# Mutating a minibinder against a Streptomycetaceae histidine kinase

Target, a histidine kinase from Streptomycetaceae: MKVSEVMSAPAVAVPARTHLREAARRMDAYDVGCVLVTDGGELCGIVTDRDLAVRVLTRGLDAGTRVDEVMTRPVTTVAATDDIHVAYRAFRRSGVRRLPVLDGRRVVGVLAVDDLLMDVFLRIGDLLGPVAWSVVKEPPGPPSMQRKT

Starting binder: PEGLSPEELEREKERVNVLVMLAANRALKAANEARYRYAVEVTGDEKLARALEEILGIHDRVEKRILRMLN

In silico complex, binder last:
Amino acid sequence: MKVSEVMSAPAVAVPARTHLREAARRMDAYDVGCVLVTDGGELCGIVTDRDLAVRVLTRGLDAGTRVDEVMTRPVTTVAATDDIHVAYRAFRRSGVRRLPVLDGRRVVGVLAVDDLLMDVFLRIGDLLGPVAWSVVKEPPGPPSMQRKT
Amino acid sequence: PEGLSPEELEREKERVNVLVMLAANRALKAANEARYRYAVEVTGDEKLARALEEILGIHDRVEKRILRMLN
Repeated sequence: MKVSEVMSAPAVAVPARTHLREAARRMDAYDVGCVLVTDGGELCGIVTDRDLAVRVLTRGLDAGTRVDEVMTRPVTTVAATDDIHVAYRAFRRSGVRRLPVLDGRRVVGVLAVDDLLMDVFLRIGDLLGPVAWSVVKEPPGPPSMQRKT
Repeated sequence: PEGLSPEELEREKERVNVLVMLAANRALKAANEARYRYAVEVTGDEKLARALEEILGIHDRVEKRILRMLN
């Protein structure tokens, strides 16, 4: 199973010179906890909602500050064609909750711990859903004492 | 029920799959909350308390995604 099969795509990204106001607007509009920072389509950093809450407020920065002034770098990444076990190892080693996904030098998505958990439940649904369907589709088997009217 | 079209039947099968997913996530969340909340109360470990909050947050975000599949 490849990273590209589980990741969230397309990536929510902004150019490096984007102001924090616009980055926050993107997070809100797309209901994401982070944005990727790019320059010429290449990944150069990540900004999370935590970065906005902590770094901006504690450093006295304002909404006109650029994302490249507060972004996290270097960024741990995975390739879209990597086996998913590469991503599990990366999460375990780094403690990050999100990994930008690359195809060559291009950012194509984000893999979050949430995406992995969602995939686990999708597979549980595929495994047990047919069993549940066969039960729900059929009327409950009568108990030996069930009355009929 | 009788009279479902092939399209309606397939949609109901998909709905049952999604309900299994929802039940699984809710069950795991409840188990994590019960076990970790007890452990936090016993040890007073603030790092464990933060870990529980993070794990419950993941379950909540996953539930939101699963519920959107029921549209």

All structures and binding effects here are computational predictions, not experimental measurements.

## Candidate 1: R65V

Problem: In which direction does the binder mutation R65V shift predicted affinity?

Solution: Downward; affinity is predicted to drop sharply. R65, on binder helix 2, forms a salt bridge with target D115 and rests against target M118. Valine has neither the charge nor the reach, which may be why no reliable complex emerges. The starting binder remains the template, the design that receives the next mutations.

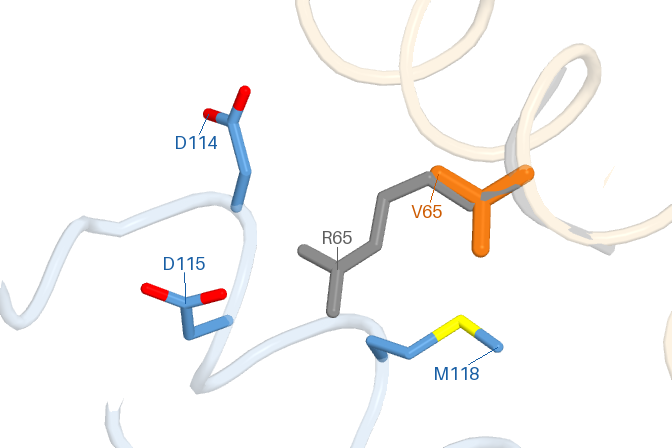
R65V, overlaid on the template's pose near target D114, D115 and M118, with the old side chain gray, the new one orange and target residues blue. These views use one predicted model apiece and draw its polar contacts as dashes; the text follows the consensus of the predictions, so the two can differ.

## Candidate 2: L9F, A24V, L28N, R65G

Problem: If the binder carries L9F, A24V, L28N and R65G, does binding get stronger?

Solution: No, predicted binding weakens greatly. In the template, L9 touches target W133, A24 meets target F121, and L28 grazes that same ring. The candidate cannot be placed with confidence. Losing the R65 salt bridge again is a plausible cause, though the other mutations may contribute.

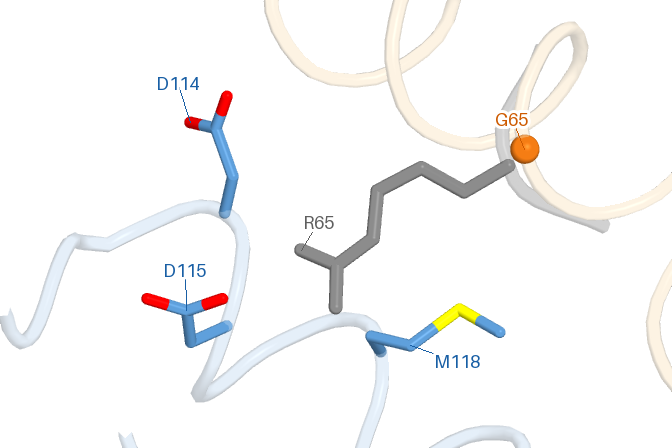
R65G, overlaid on the template's pose near target D114, D115 and M118.

## Candidate 3: L9E, N25I

Problem: Is there any binding benefit from L9E with N25I?

Solution: Yes, a predicted benefit. Both helix 1 positions keep their partners: E9 lies against target W133, and I25 offers target F121 a nonpolar surface. Binder L28 now meets F121 too, and binder N17 gains a hydrogen bond to the backbone of target D126, while a few other packing contacts shift. Neither mutation can take sole credit, and both enter the template.

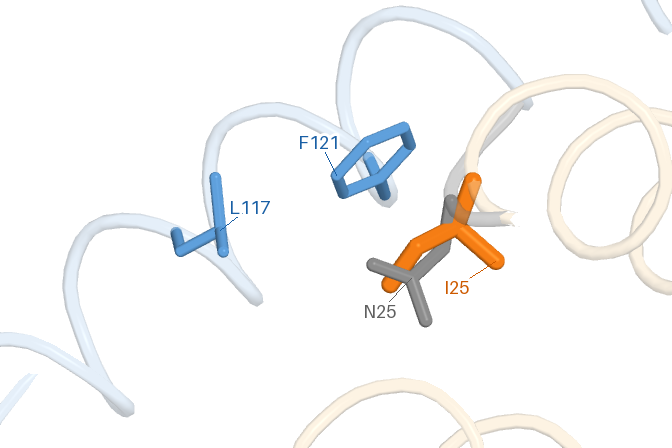
N25I with target L117 and F121.

## Candidate 4: A24V

Problem: Does the A24V variant gain or lose affinity?

Solution: It loses predicted affinity. Valine keeps alanine's contact with target F121 and adds target I124. However, binder N17 lets go of target G125 and D126, and binder L28 leaves F121. A side chain that branches so close to the backbone may disturb how helix 1 sits. A24 stays.

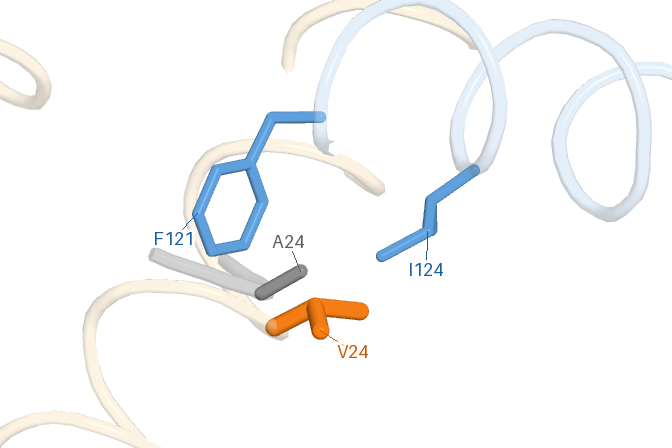
A24V with target F121 and I124.

## Candidate 5: V20P

Problem: What is the expected effect of V20P on binding?

Solution: It is expected to diminish binding. Proline touches target L128 just as valine does, but binder N17 trades target G125 and D126 for G129. Proline lacks the backbone NH that a helix needs, so it probably distorts helix 1. V20 stays.

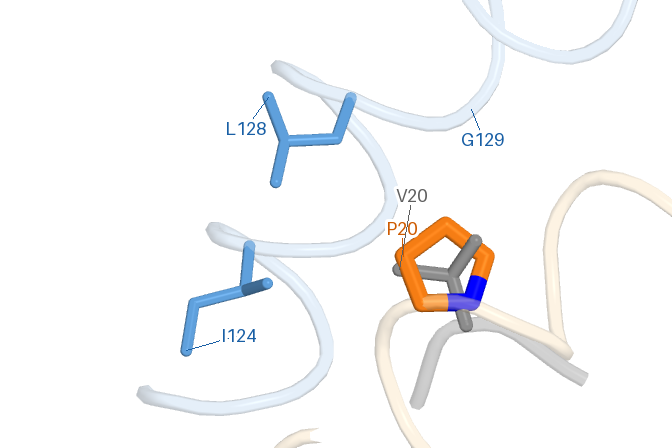
V20P near target I124, L128 and G129, with the old binder overlaid on the new pose.

## Candidate 6: E9L, K13Q, M21Q, A34E

Problem: Would swapping the template for the E9L, K13Q, M21Q, A34E variant improve the design?

Solution: No, it is a predicted setback. Binder positions 9 and 13 still touch target W133, position 21 still meets target F121, L122 and G125, and position 34 has no stable target contact either way. Binder N17 loses its hydrogen bond, but these small changes do not identify a culprit.

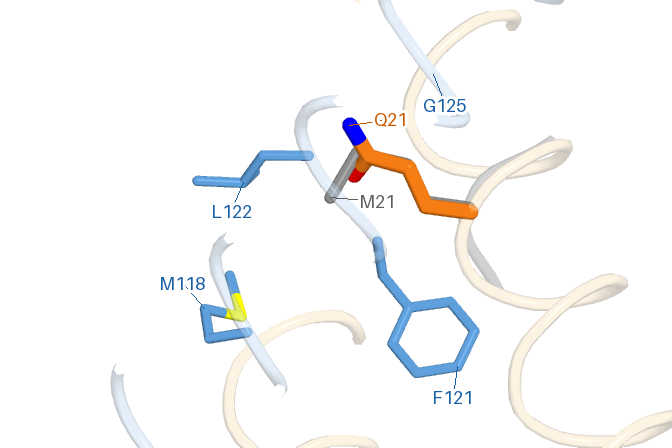
M21Q with target M118, F121, L122 and G125.

## Candidate 7: E12D, A24Y, E54L, R61K

Problem: Which way do E12D, A24Y, E54L and R61K shift affinity?

Solution: Downward, according to the prediction. Binder D12 still touches target W133, and Y24 spreads from target F121 to I124 and L128, which binder V20 no longer reaches. On helix 2, L54 loses the salt bridge to target R97, while K61 loses the one to target D114 and sits near the target's positive R98. Poorer charge pairing may outweigh the added packing, even though binder R65 picks up D114.

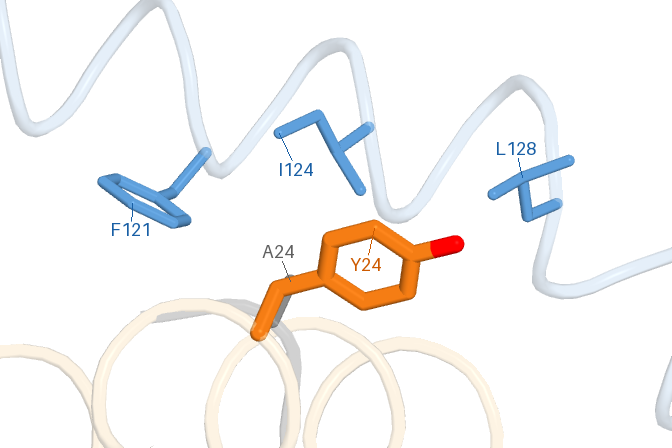
A24Y with target F121, I124 and L128.

## Candidate 8: I25M, R65W

Problem: Would I25M and R65W make binding stronger?

Solution: No, modelled binding is far weaker. Template I25 touches target F121 and R65 pairs with target D115, but the candidate has no dependable pose to compare. Tryptophan is bulky and uncharged, so the missing salt bridge is again a suspect, although I25M is not tested separately.

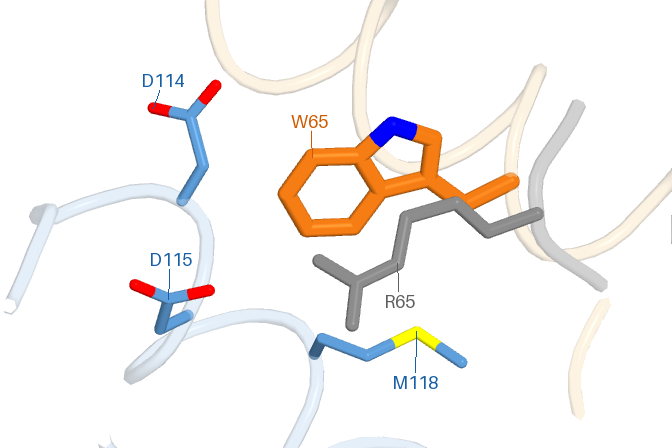
R65W with target D114, D115 and M118.

## Candidate 9: E12L, K13M, V16M, N17F

Problem: Do E12L, K13M, V16M and N17F bring any benefit?

Solution: None; they are a large predicted liability. Template E12, K13 and V16 gather around target W133, while N17 lies against target G125 and bonds to the D126 backbone. Phenylalanine cannot make that bond and may crowd the target helix. With no trustworthy complex, the cause remains uncertain.

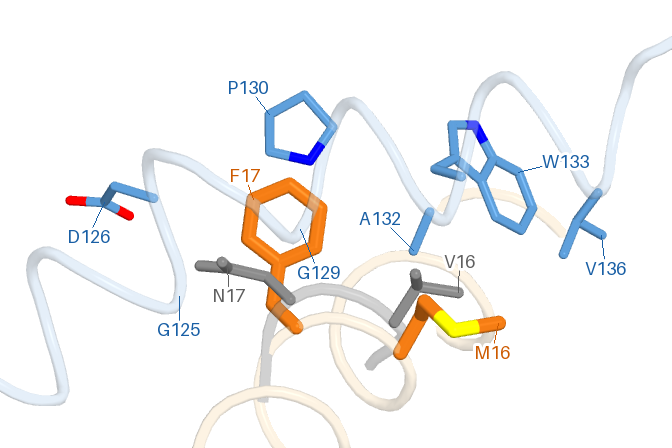
N17F and V16M with target G125, D126, G129, P130, A132, W133 and V136.

## Candidate 10: A24H

Problem: Does A24H gain or lose affinity?

Solution: Neither; predicted affinity is about unchanged, and A24 stays. Histidine keeps target F121 and adds I124, as valine does, so size alone seems not to explain valine's penalty. Binder N17 loses its hydrogen bond here too, suggesting that this bond is dispensable.

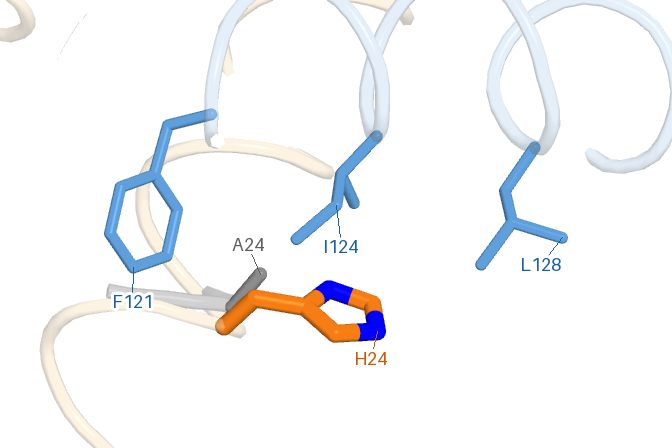
A24H with target F121, I124 and L128.

## Candidate 11: K13L, V20K, E54Q, I66H

Problem: What effect should we expect from K13L, V20K, E54Q and I66H?

Solution: They are expected to diminish binding severely, and no clear binding arrangement emerges. Template K13 touches target W133, V20 touches target L128, and I66 touches target M118 and F121. Lysine and histidine probably suit the latter two nonpolar patches poorly, and Q54 cannot form a salt bridge with target R97. The individual costs are unknown.

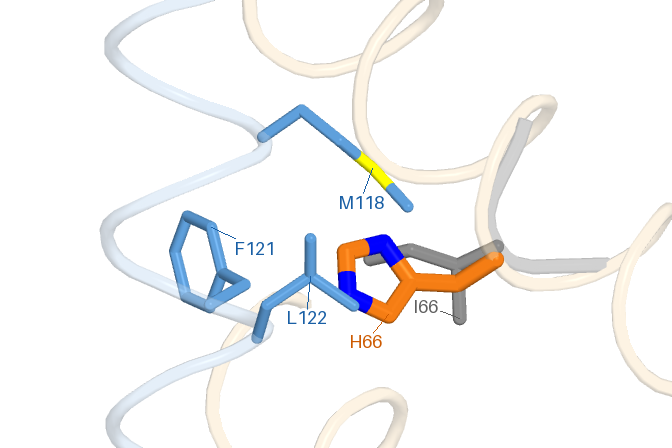
I66H, overlaid on the template's pose near target M118, F121 and L122.

## Candidate 12: M21S

Problem: Would the M21S variant improve on the template?

Solution: No, it is predicted to be a lateral change, so M21 stays. Methionine lies across target F121, L122 and G125. Serine keeps the L122 contact and hydrogen bonds to the backbones of the other two. Methionine's bulk appears unnecessary, or the new bonds make up for it.

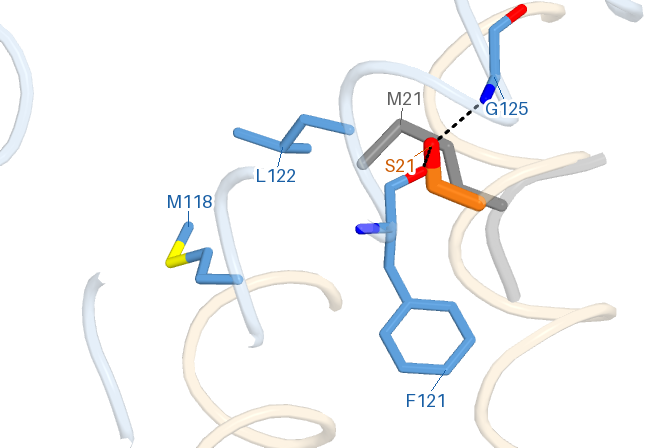
M21S with target M118, F121, L122 and G125.

## Candidate 13: V16F, A24Q, E54D, R65K

Problem: In which direction do V16F, A24Q, E54D and R65K move affinity?

Solution: Downward; computed affinity drops. F16 adds target V136, Q24 adds target I124, and D54 keeps the salt bridge to target R97. K65 still pairs with target D115 but leaves target M118. This candidate keeps a pose, unlike those with an uncharged residue at 65, which hints that the charge matters. The drop cannot be assigned to one mutation.

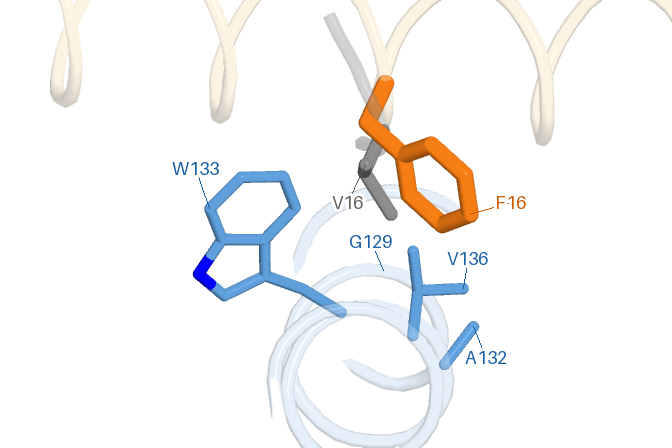
V16F with target G129, A132, W133 and V136.

## Candidate 14: E12D, M21K, E54Q, V62M

Problem: With E12D, M21K, E54Q and V62M, does binding strengthen?

Solution: No, it is predicted to weaken greatly, and the binder's placement becomes uncertain. D12 shortens a side chain beside target W133, and Q54 removes the charge facing target R97. K21 introduces a charge near target F121 and L122, while M62 adds length where valine meets target D114, L117 and M118. Any of these could contribute.

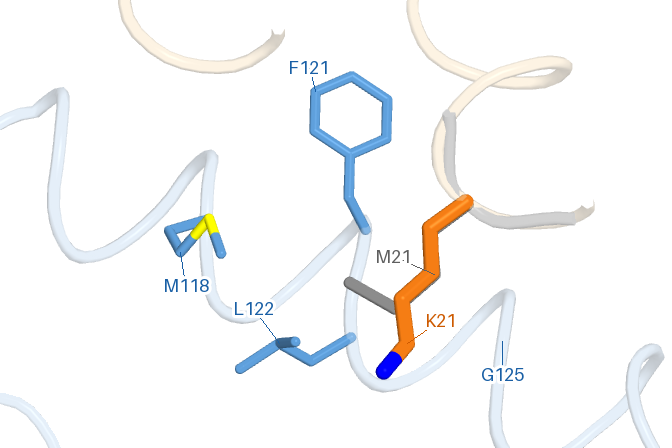
M21K with target M118, F121, L122 and G125.

## Candidate 15: V16I

Problem: Does V16I offer a binding benefit?

Solution: No real benefit or harm is predicted. Isoleucine keeps valine's contacts with target A132 and W133 and extends to target V136. That extra nonpolar contact apparently adds little, and the template is unchanged.

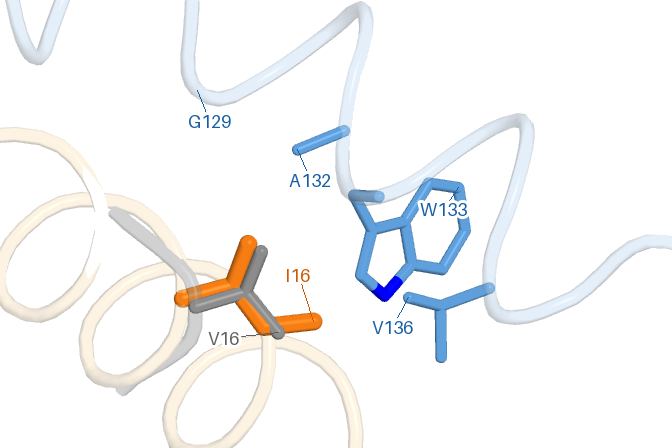
V16I with target G129, A132, W133 and V136.

## Candidate 16: I25Q

Problem: Is affinity gained or lost with I25Q?

Solution: It is gained in the prediction, and Q25 enters the template. Glutamine rests against target F121, as isoleucine does. Binder V62 now reaches F121 and binder E54 adds packing against target R97, while binder M21 leaves target G125. A flexible side chain with a polar tip may fit better beside the ring, but the contacts do not settle why.

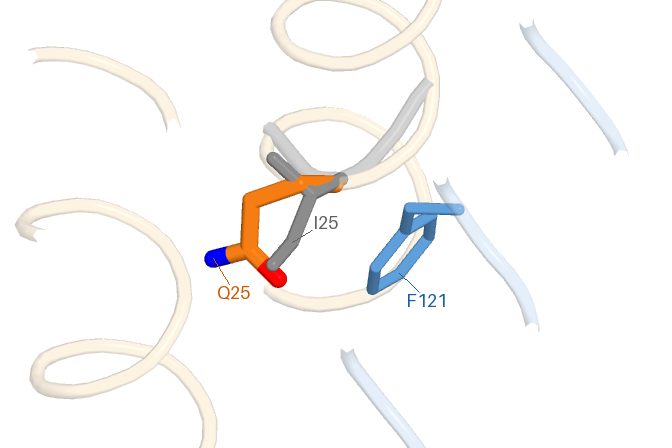
I25Q with target F121.

## Candidate 17: V16I, L19A, M21A, H59F

Problem: How are V16I, L19A, M21A and H59F expected to affect binding?

Solution: They are expected to enhance it, and all four enter the template. On helix 2, H59 only grazes target L117, whereas F59 settles against both L117 and F121. A21 keeps target F121 and L122, I16 trades target A132 for G129 beside W133, and position 19 remains without a steady partner. Better nonpolar packing by F59 is a plausible explanation, but no candidate isolates it.

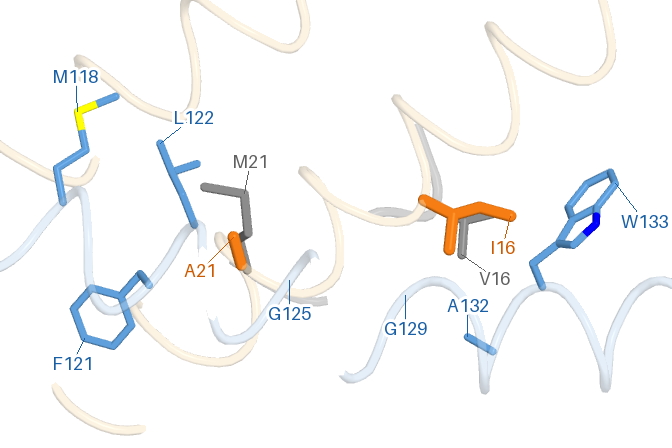
M21A and V16I with target M118, F121, L122, G125, G129, A132 and W133.

## Candidate 18: A21E

Problem: Would replacing the template with the A21E variant be an improvement?

Solution: No, it is a major predicted setback, so A21 stays. Alanine fits against target F121 and L122, while the glutamate variant yields no convincing complex. Since methionine and serine are both tolerated in an earlier template, burying a charge is a likelier problem than size or polarity alone.

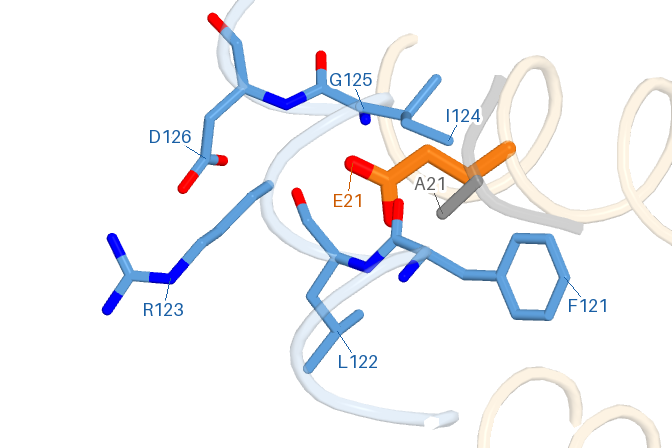
A21E, overlaid on the template's pose near target F121, L122, G125 and D126.

## The resulting design

Candidate 17 is the best overall and is predicted to bind far better than the starting binder, with a confidently modelled interface. It carries L9E, V16I, L19A, M21A, N25Q and H59F.

Final binder: PEGLSPEEEEREKERINVAVALAAQRALKAANEARYRYAVEVTGDEKLARALEEILGIFDRVEKRILRMLN

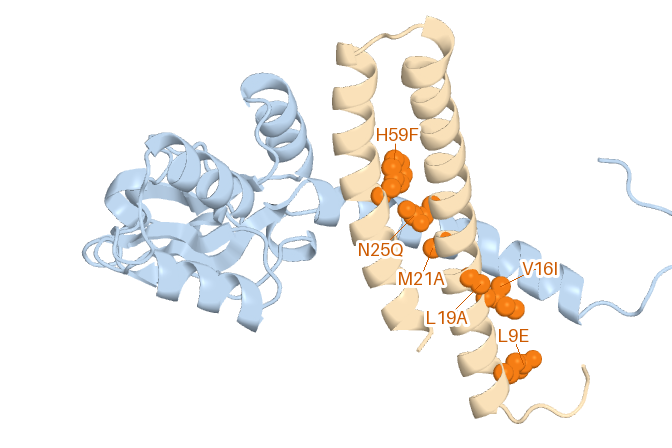
The final complex, with the target pale blue, the binder pale orange and side chains that differ from the start as orange spheres.

## What this target wants from a binder

The predictions favor an uncharged, largely nonpolar center. Binder A21, A24, Q25, L28 and F59 surround target F121, while binder V62, I66 and M69 cover the patch formed by target L117, M118 and L122. Further along, binder V20 meets target L128, and binder E9, E12, K13 and I16 surround target W133. Valine serves about as well as isoleucine at position 16, as does histidine in place of alanine at 24.

Around that center, they favor complementary charges, most clearly binder R65 facing target D115. Binder E54 and R61 pair with target R97 and D114. The final model also pairs binder E9 and R68 with target K137 and D31, though none of these four pairs is tested alone.

They argue against removing the charge at binder position 65, adding one at 21, or placing proline at 20 or valine at 24. Reaching more target residues with a larger side chain does not by itself improve predicted binding.